Client: How does a nanobody grip a site where greasy side chains lie among charged and polar ones? The target is a type-4 uracil-DNA glycosylase from Chloroflexota.

Target sequence: MNLEGKSREDSLELIASEVRKCTKCPLSATRTNAVPGEGNPSAQIMFIGEGPGFNEDRQGRPFVGAAGAFLNELLQSVGLRREDVFITNVVKCRPPGNRDPLPEEIQACSCYLDRQIELIKPAVIVTLGRYSMARYFPNERISRIHGQPRRIGDLTVVPLFHPAAALHQPALKETSISDFKKIPKIVEEALAARASKQGEDQDDHDNDNTESLEQLKLF

Starting nanobody: QVQLVESGGGLVQAGGSLRLSCTASGYSILLAPLAWYRQAPGKERELVAAINVGGKTKYADSVKGRFTISRDNTKNTVSLQMDSLKPEDTAVYYCNAVNPISPGRGDNNFWGQGTQVTVSS

Here is the predicted structure of the unmutated complex.
């Protein structure tokens, strides 16, 4: 809240406005629309993919093409809607011809993702593909660690295959479905761990985390 | 709109059994910790049983070994099997679901309307 009167939602919209006008890397010269990300400003789960494709570039929204349709199916299979989470990418502008983003482009764009994560403070980040995975696991292969949550301080990170990989390799479709079904338990454990840490500050009577957190502590 | 609807209550003789069921609509229980609470006349509402997303259970001491909570995520239901019922189990039983992922509008803690269980001597 506010330091200087800005809500979290207002601060995220400020970042989105900066992204839409950004010229920090050459991708700005070839994009139609930047894609800041979208979803719940208070999301407990953030999904971080690679970058915009053709449909995302046209619409200014993340994951609205074929890979996005599969992501929506995966979300539904675990009881989530897009508005329950926050969805974004490591680069916010479409690389020409849908090529992979360059390290320089990722680095130039990284300030927006850093600020989004700091504002939202999710309990769980799900990385979609190797580029977002490398932010947390730069020396790992996605084929070896997909579906395996790792706690980094107060944050749980779950690397998954990018939904577009499933469209090109049908065997990965079943892997993606199986990995997504792990998310509800992973989220529950991440939220329970946060609730236990708040309980360790026994003189702190912040009641924002009322009956729902107490029920998580039962276990 | 989220609704939790309990069923299966009624009158039963001591030593008998009942099975309570609670079906959620407008909300998927896949992410929800679930519980049954009860409230007898003149008493405070108390936890009876809880089951988390991972399937781990907890029970009040007064019902351990007699009651079993279960969830069926495909039917969007939580159930309470109540065996060896005693007059002390007489109460209104409430289904409870928590949505820790809620978009943040309205409550994230949902209650059914309750179903009466009466255990006669």
């Amino acid at each position: 809240m506010n330091l200087e009167g800005k809500s979290r939602e207002d601060s995220l919209e400020l970042i989105a406005s900066e992204v839409r006008k950004c010229t920090k890397c050459p991708l700005s010269a070839t994009r139609t629309n930047a894609v800041p990300g979208e979803g719940n400003p208070s999301a407990q789960i953030m999904f971080i993919g690679e970058g915009p494709g053709f449909n995302e570039d046209r619409q200014g929204r993340p994951f609205v093409g074929a890979a996005g349709a599969f992501l929506n199916e995966l979300l539904q299979s675990v009881g989530l809607r897009r508005e329950d989470v926050f969805i974004t990418n490591v680069v916010k502008c479409r690389p020409p011809g849908n090529r992979d983003p360059l390290p320089e482009e990722i680095q130039a764009c990284s300030c927006y993702l850093d600020r989004q994560i700091e504002l939202i403070k999710p309990a769980v980040i799900v990385t979609l593909g190797r580029y977002s995975m490398a932010r947390y696991f730069p020396n790992e292969r996605i084929s070896r660690i997909h579906g395996q949550p790792r706690r980094i301080g107060d944050l749980t990170v779950v690397p998954l295959f990018h939904p577009a990989a499933a469209l090109h390799q049908p065997a990965l479709k079943e892997t993606s479905i199986s990995d997504f079904k792990k998310i509800p338990k992973i989220v529950e454990e991440a939220l329970a761990a946060r609730a236990s840490k708040q309980g360790e500050d026994q003189d702190d009577h912040d009641n924002d985390n009322t009956e729902s957190l107490e029920q998580l502590k039962l276990f | 709109q989220v609704q939790l609807v309990e069923s299966g209550g009624g009158l039963v003789q001591a030593g008998g059994s009942l099975r309570l069921s609670c079906t959620a609509s407008g909300y998927s229980i896949l992410l929800a910790p679930l519980a049954w609470y009860r409230q007898a006349p003149g008493k405070e509402r108390e936890l009876v049983a809880a089951i988390n997303v991972g399937g781990k259970t907890k029970y009040a001491d007064s019902v351990k070994g007699r009651f079993t909570i279960s969830r069926d995520n495909t039917k969007n239901t939580v159930s309470l099997q109540m065996d060896s019922l005693k007059p002390e189990d007489t109460a209104v039983y409430y289904c409870n679901a928590v949505n820790p992922i809620s978009p943040g509008r309205g409550d994230n803690n949902f209650w059914g309307q309750g179903t009466q269980v009466t255990v006669s001597s």

Consultant: It has to cover nonpolar surface on helices and loops without stranding polar groups away from water or a partner. All structures and binding effects here come from calculation, not experiment. Numbering runs sequentially along each chain, with no antibody scheme.

Client: In the binder, what do proline 33 to leucine and asparagine 52 to aspartate do?

Consultant: Computed binding goes down sharply. Pro33 in CDR1 originally touches target Gln215 and Leu216, while Asn52 in CDR2 meets target Glu188 and Phe219. The variant has no reliable placement. Aspartate may repel Glu188, but either substitution could be responsible.

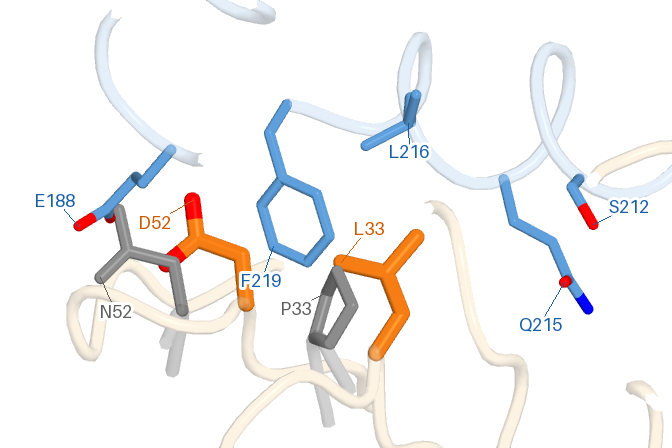
Proline 33 to leucine and asparagine 52 to aspartate, with old side chains gray, new ones orange, and target residues including Glu188, Gln215 and Phe219 blue. Dashes in these pictures mark polar contacts in a single prediction; some don't hold up in repeat predictions, and the text doesn't count them.

Client: What about asparagine 52 to proline with isoleucine 101 to alanine?

Consultant: The pair is predicted to be strongly deleterious. Ile101 in CDR3 normally rests against target Gln44 and Leu80, and no dependable complex emerges for the variant. Alanine offers less surface, and proline could distort CDR2.

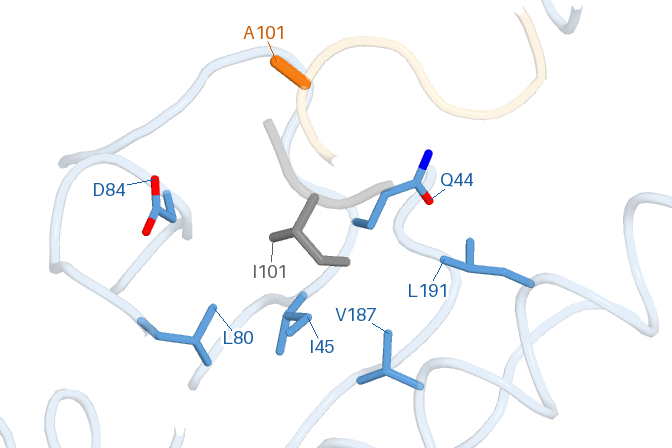
Isoleucine 101 to alanine, overlaid on the earlier pose, near target Gln44, Ile45 and Leu80.

Client: And asparagine 96 to serine with serine 102 to histidine?

Consultant: Computed binding falls steeply, and the binding geometry becomes uncertain. The original residues only graze target Gln215 and Asn40, respectively, so contacts do not explain the loss.

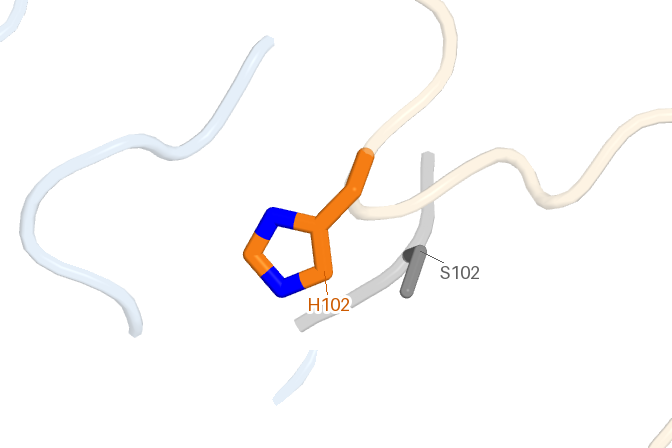
Serine 102 to histidine, overlaid on the earlier pose, with no target residue near enough to draw.

Client: How about asparagine 52 to isoleucine with isoleucine 101 to valine?

Consultant: This design is predicted to be highly deleterious, with no trustworthy pose. It removes a polar amide beside target Glu188 and shortens the side chain against target Leu80. Either might matter.

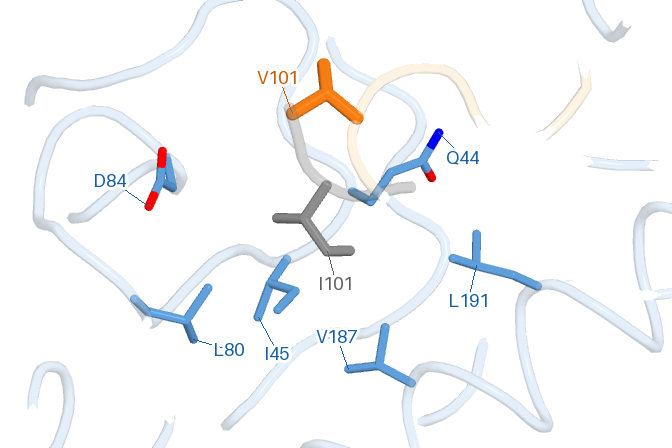
Isoleucine 101 to valine, overlaid on the earlier pose, near target Gln44, Ile45 and Leu80.

Client: What does proline 103 to tyrosine do?

Consultant: It sends computed binding far down. Pro103 merely brushes target Asn40, Arg81, Glu83 and Asp84, and the variant cannot be placed reliably. Perhaps the loop needs proline's rigidity or lacks room for tyrosine.

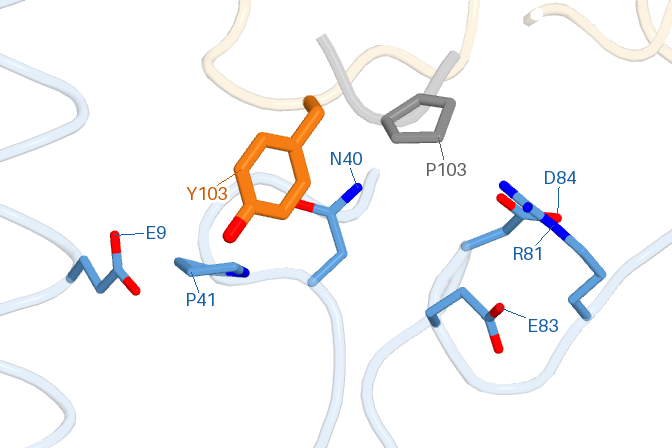
Proline 103 to tyrosine near target Asn40, Arg81, Glu83 and Asp84.

Client: And proline 100 to leucine?

Consultant: Computed binding goes up greatly, making this the current lead. Pro100 rests only on target Leu191, whereas leucine also reaches Val187 and Glu188. Its longer, branched side chain plausibly covers more of that helix face. Elsewhere, binder Tyr37 gains a hydrogen bond to target Gln215, while binder Gly54 loses its backbone bond to Glu188.

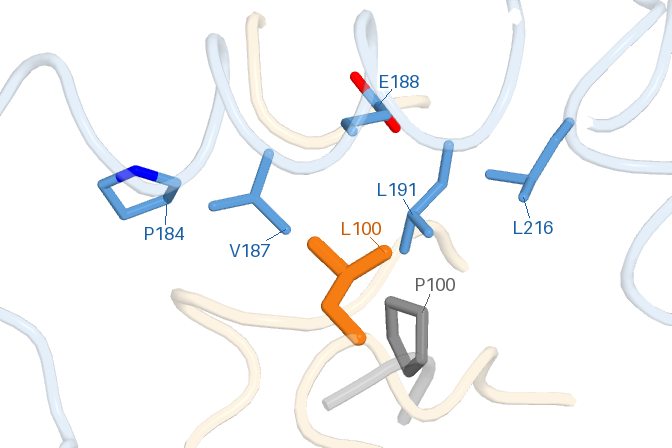
Proline 100 to leucine near target Val187, Glu188 and Leu191.

Client: With Leu100 kept, what about valine 98 to leucine and asparagine 108 to leucine?

Consultant: Together they are predicted to be deleterious. Position 98 keeps target Ser212 and Leu216 but loses Gln215. Leu108 touches target Asn209 and Ser212, but cannot make asparagine's hydrogen bond to Asn209. Extra hydrocarbon may be a poor exchange on this polar stretch.

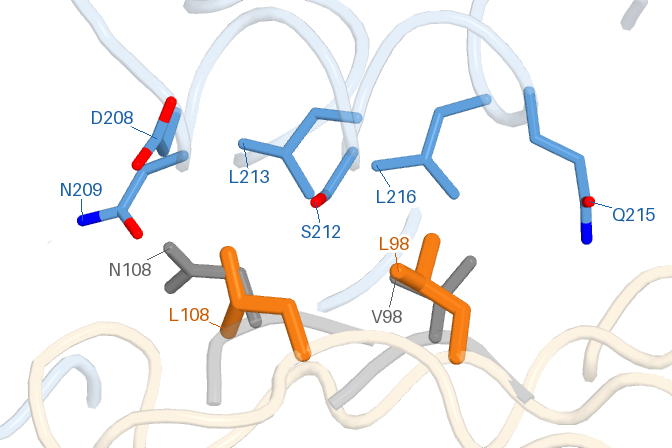
Valine 98 to leucine and asparagine 108 to leucine near target Asn209, Ser212, Gln215 and Leu216.

Client: What happens with glycine 54 to lysine and serine 102 to leucine?

Consultant: Computed binding drops heavily, leaving no convincing arrangement. In the current lead, Gly54 skims target Glu188, and Ser102 skims target Asn40 and Gln44. Lysine might seem suited to a nearby glutamate, but the turn may need glycine's flexibility. The contacts cannot settle it.

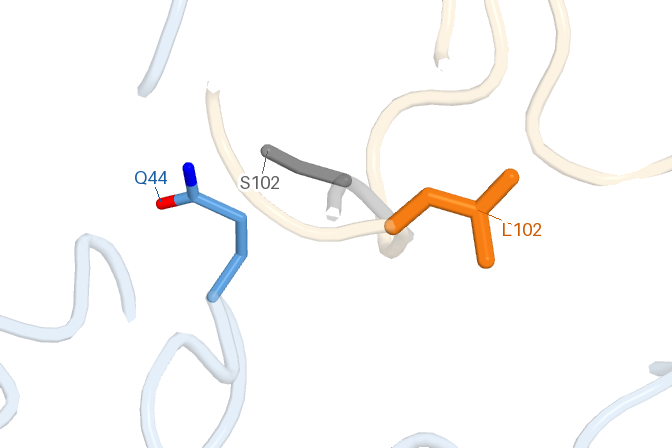
Serine 102 to leucine near target Gln44.

Client: And leucine 34 to arginine?

Consultant: It is predicted to be strongly deleterious. Either residue makes only glancing contact with target Gln215, so the effect is probably indirect, perhaps from a charge disturbing the nanobody's own packing. Although some contacts appear elsewhere, binder Leu30, Pro33 and Lys58 lose target Val78, Glu188 and Phe219, respectively.

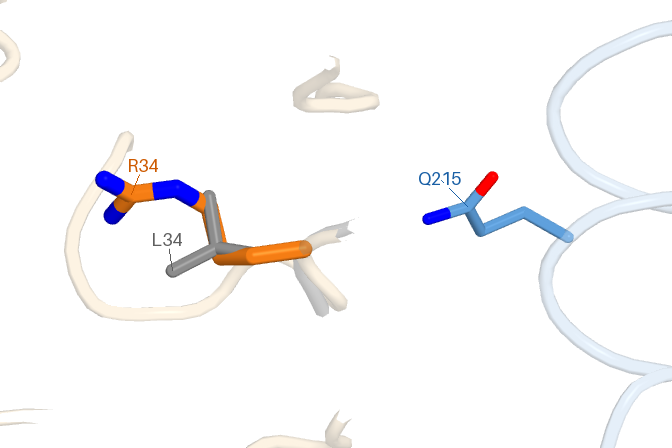
Leucine 34 to arginine near target Gln215.

Client: What about leucine 31 to phenylalanine with proline 33 to isoleucine?

Consultant: Computed binding goes up, and both join Leu100 in the current lead. Leu31 touches target Gly79, Leu80 and Pro184; phenylalanine sits among Ile45, Val78, Leu80, Ile183, Pro184 and Val187, apparently filling a hydrophobic pocket. Position 33 trades target Glu188 for Gln215, Leu216 and Phe219, a greasier setting suited to isoleucine. Glu188 meanwhile gains hydrogen bonds from binder Asn52 and the Gly54 backbone. The credit belongs to the pair.

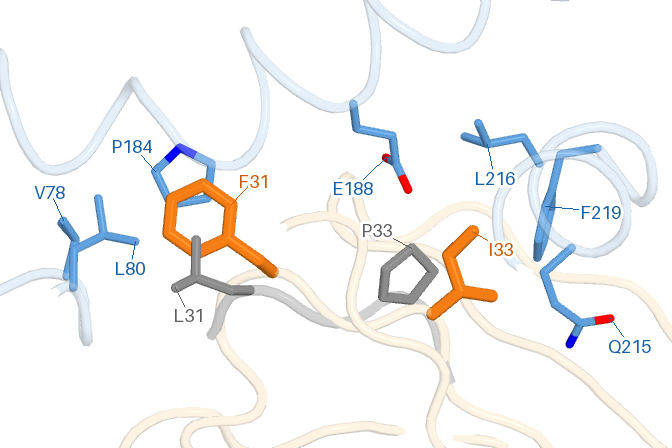
Leucine 31 to phenylalanine and proline 33 to isoleucine near target Val78, Leu80, Pro184, Leu216 and Phe219.

Client: From there, what does asparagine 108 to alanine do?

Consultant: The substitution is predicted to be deleterious. Asn108 now hydrogen-bonds to target Ser212, while alanine holds no lasting contact. As the only change, it suggests that the amide is useful here.

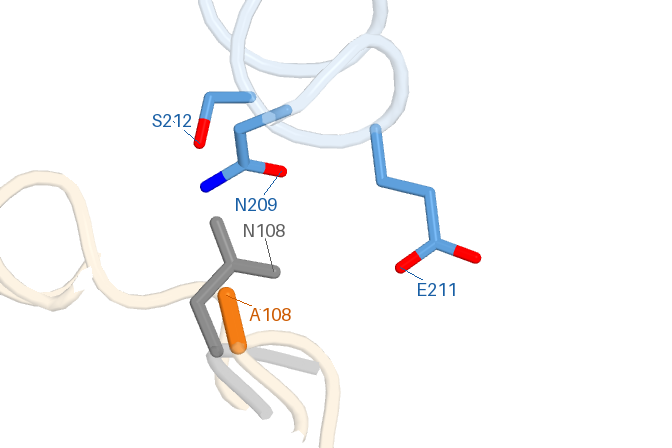
Asparagine 108 to alanine near target Asn209, Glu211 and Ser212.

Client: And phenylalanine 31 to leucine with leucine 100 to serine?

Consultant: Computed binding goes down a long way, with no reliable complex. The ring leaves the pocket, and a small polar residue replaces the leucine lying against target Glu188, Leu191 and Leu216. Earlier leads accommodate Leu31, which casts suspicion on serine without isolating it.

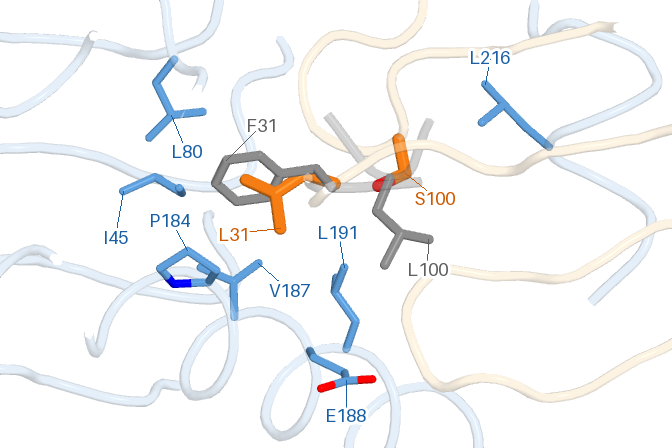
Phenylalanine 31 to leucine and leucine 100 to serine near target Ile45, Leu80, Val187 and Leu191.

Client: How does glycine 104 to aspartate fare?

Consultant: It is predicted to be neutral, so the current lead stays. Glycine's backbone hydrogen bond to target Asp84 gives way to a bond with target Ser42, but the new carboxylate lies near target Glu9. The gain may offset the loss and the repulsion.

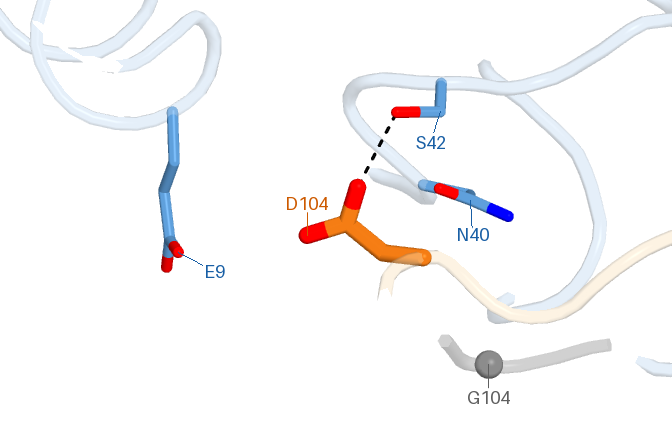
Glycine 104 to aspartate, with the old binder overlaid on the new pose, near target Glu9, Asn40 and Ser42.

Client: What about isoleucine 51 to methionine with serine 102 to leucine?

Consultant: Computed binding goes down. Position 51 stays at the fringe of target Phe219, and position 102 shifts from brushing target Asn40 and Asn209 to brushing Asp84. Binder Lys58 loses Phe219, while binder Lys56 gains a bond to its backbone. These mixed changes offer no clear cause.

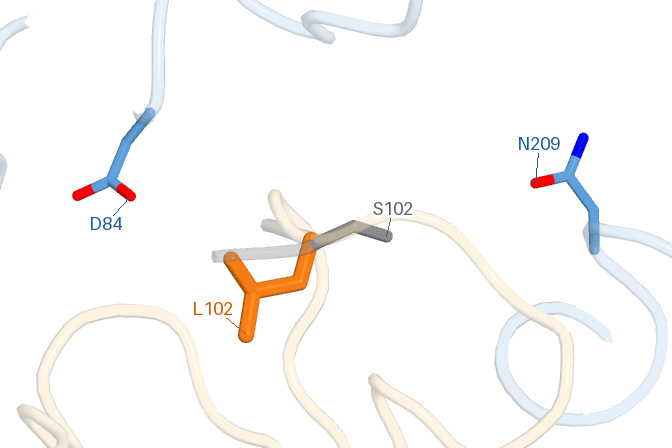
Serine 102 to leucine near target Asp84 and Asn209.

Client: And alanine 50 to isoleucine with valine 53 to histidine?

Consultant: This pair is predicted to be severely deleterious. Ile50 adds target Gln215 and Leu218 to alanine's contact with Phe219. His53 keeps the backbone bond to target Glu188, but leans on Pro184 and Lys185 instead of Pro184 and Glu188. Binder Ile33, Leu47 and Gly54 lose their holds on Phe219, Leu218 and Glu188, respectively, suggesting that the added bulk displaces neighbours.

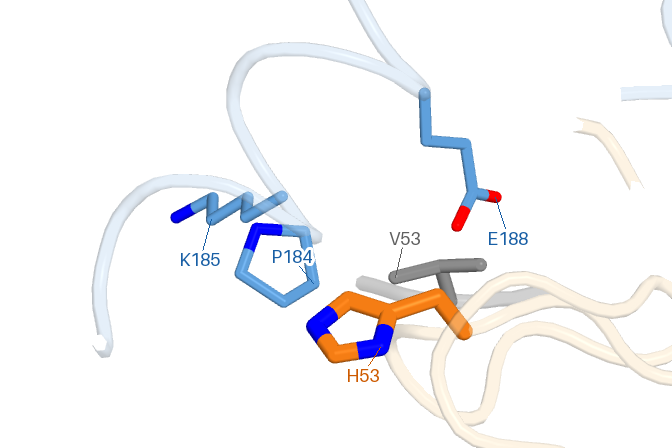
Valine 53 to histidine near target Pro184, Lys185 and Glu188.

Client: What does isoleucine 101 to alanine do alone?

Consultant: Computed binding is essentially unchanged, and Ile101 stays. Packing against target Ile45 and Leu80 fades, but binder Ser102 gains a hydrogen bond to target Asp84 and binder Pro103 meets target Gln44, perhaps compensating. This points toward Pro52 as the problem in the earlier pairing, though the background differs.

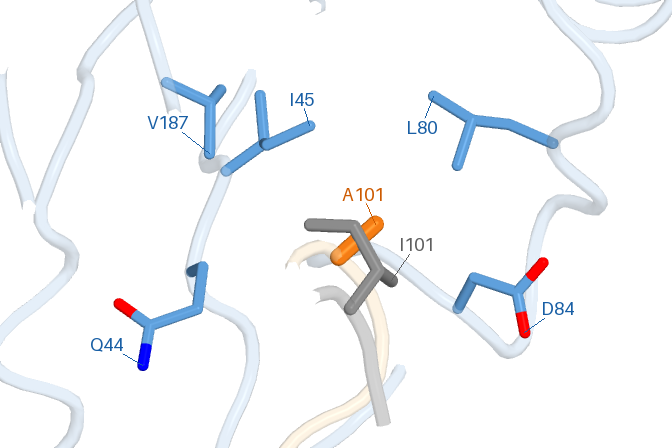
Isoleucine 101 to alanine near target Gln44, Ile45, Leu80 and Asp84.

Client: And asparagine 52 to serine with leucine 100 to valine?

Consultant: The design is predicted to be deleterious. Ser52 still hydrogen-bonds to target Glu188 and touches Phe219, but no longer packs against Glu188. Val100 retains target Leu191 while losing Glu188 and Leu216. Shorter reach at either position could explain the decline.

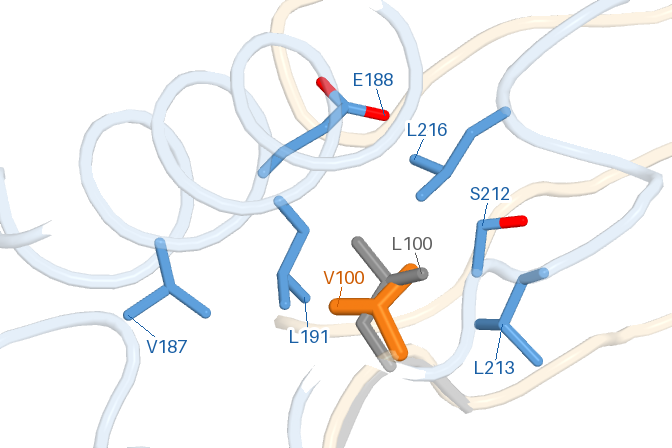
Leucine 100 to valine near target Glu188, Leu191 and Leu216.

Client: Which design comes out best overall?

Consultant: The one combining leucine 31 to phenylalanine, proline 33 to isoleucine and proline 100 to leucine. Its computed binding is far above the start, and its interface is predicted with confidence.

Final sequence: QVQLVESGGGLVQAGGSLRLSCTASGYSILFAILAWYRQAPGKERELVAAINVGGKTKYADSVKGRFTISRDNTKNTVSLQMDSLKPEDTAVYYCNAVNLISPGRGDNNFWGQGTQVTVSS

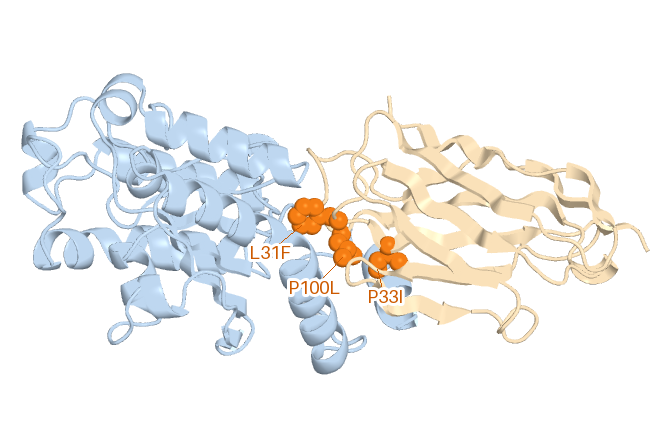
The whole final complex, with the target pale blue, the binder pale orange and side chains that differ from the start as orange spheres.

Client: So what does this target want from a binder?

Consultant: The predictions favor hydrophobic side chains sized to their patches. The clearest case is binder Leu100, against target Glu188, Leu191 and Leu216. Binder Phe31 and Ile33 are supported as a pair, with the ring in the target pocket around Leu80 and Pro184 and the isoleucine beside Leu216 and Phe219.

Around these, they favor polar partners: binder Asn52 and the CDR2 backbone for target Glu188, and binder Asn108 for target Ser212. The binder tolerates alanine at 101 or aspartate at 104.

The predictions argue against arginine at binder position 34, tyrosine at 103 and removing the amide at 108. With less certainty, because the substitutions come in pairs, they also discourage replacing Asn52 or Ser102, shortening Leu100, and adding bulk at 50, 53 or 54.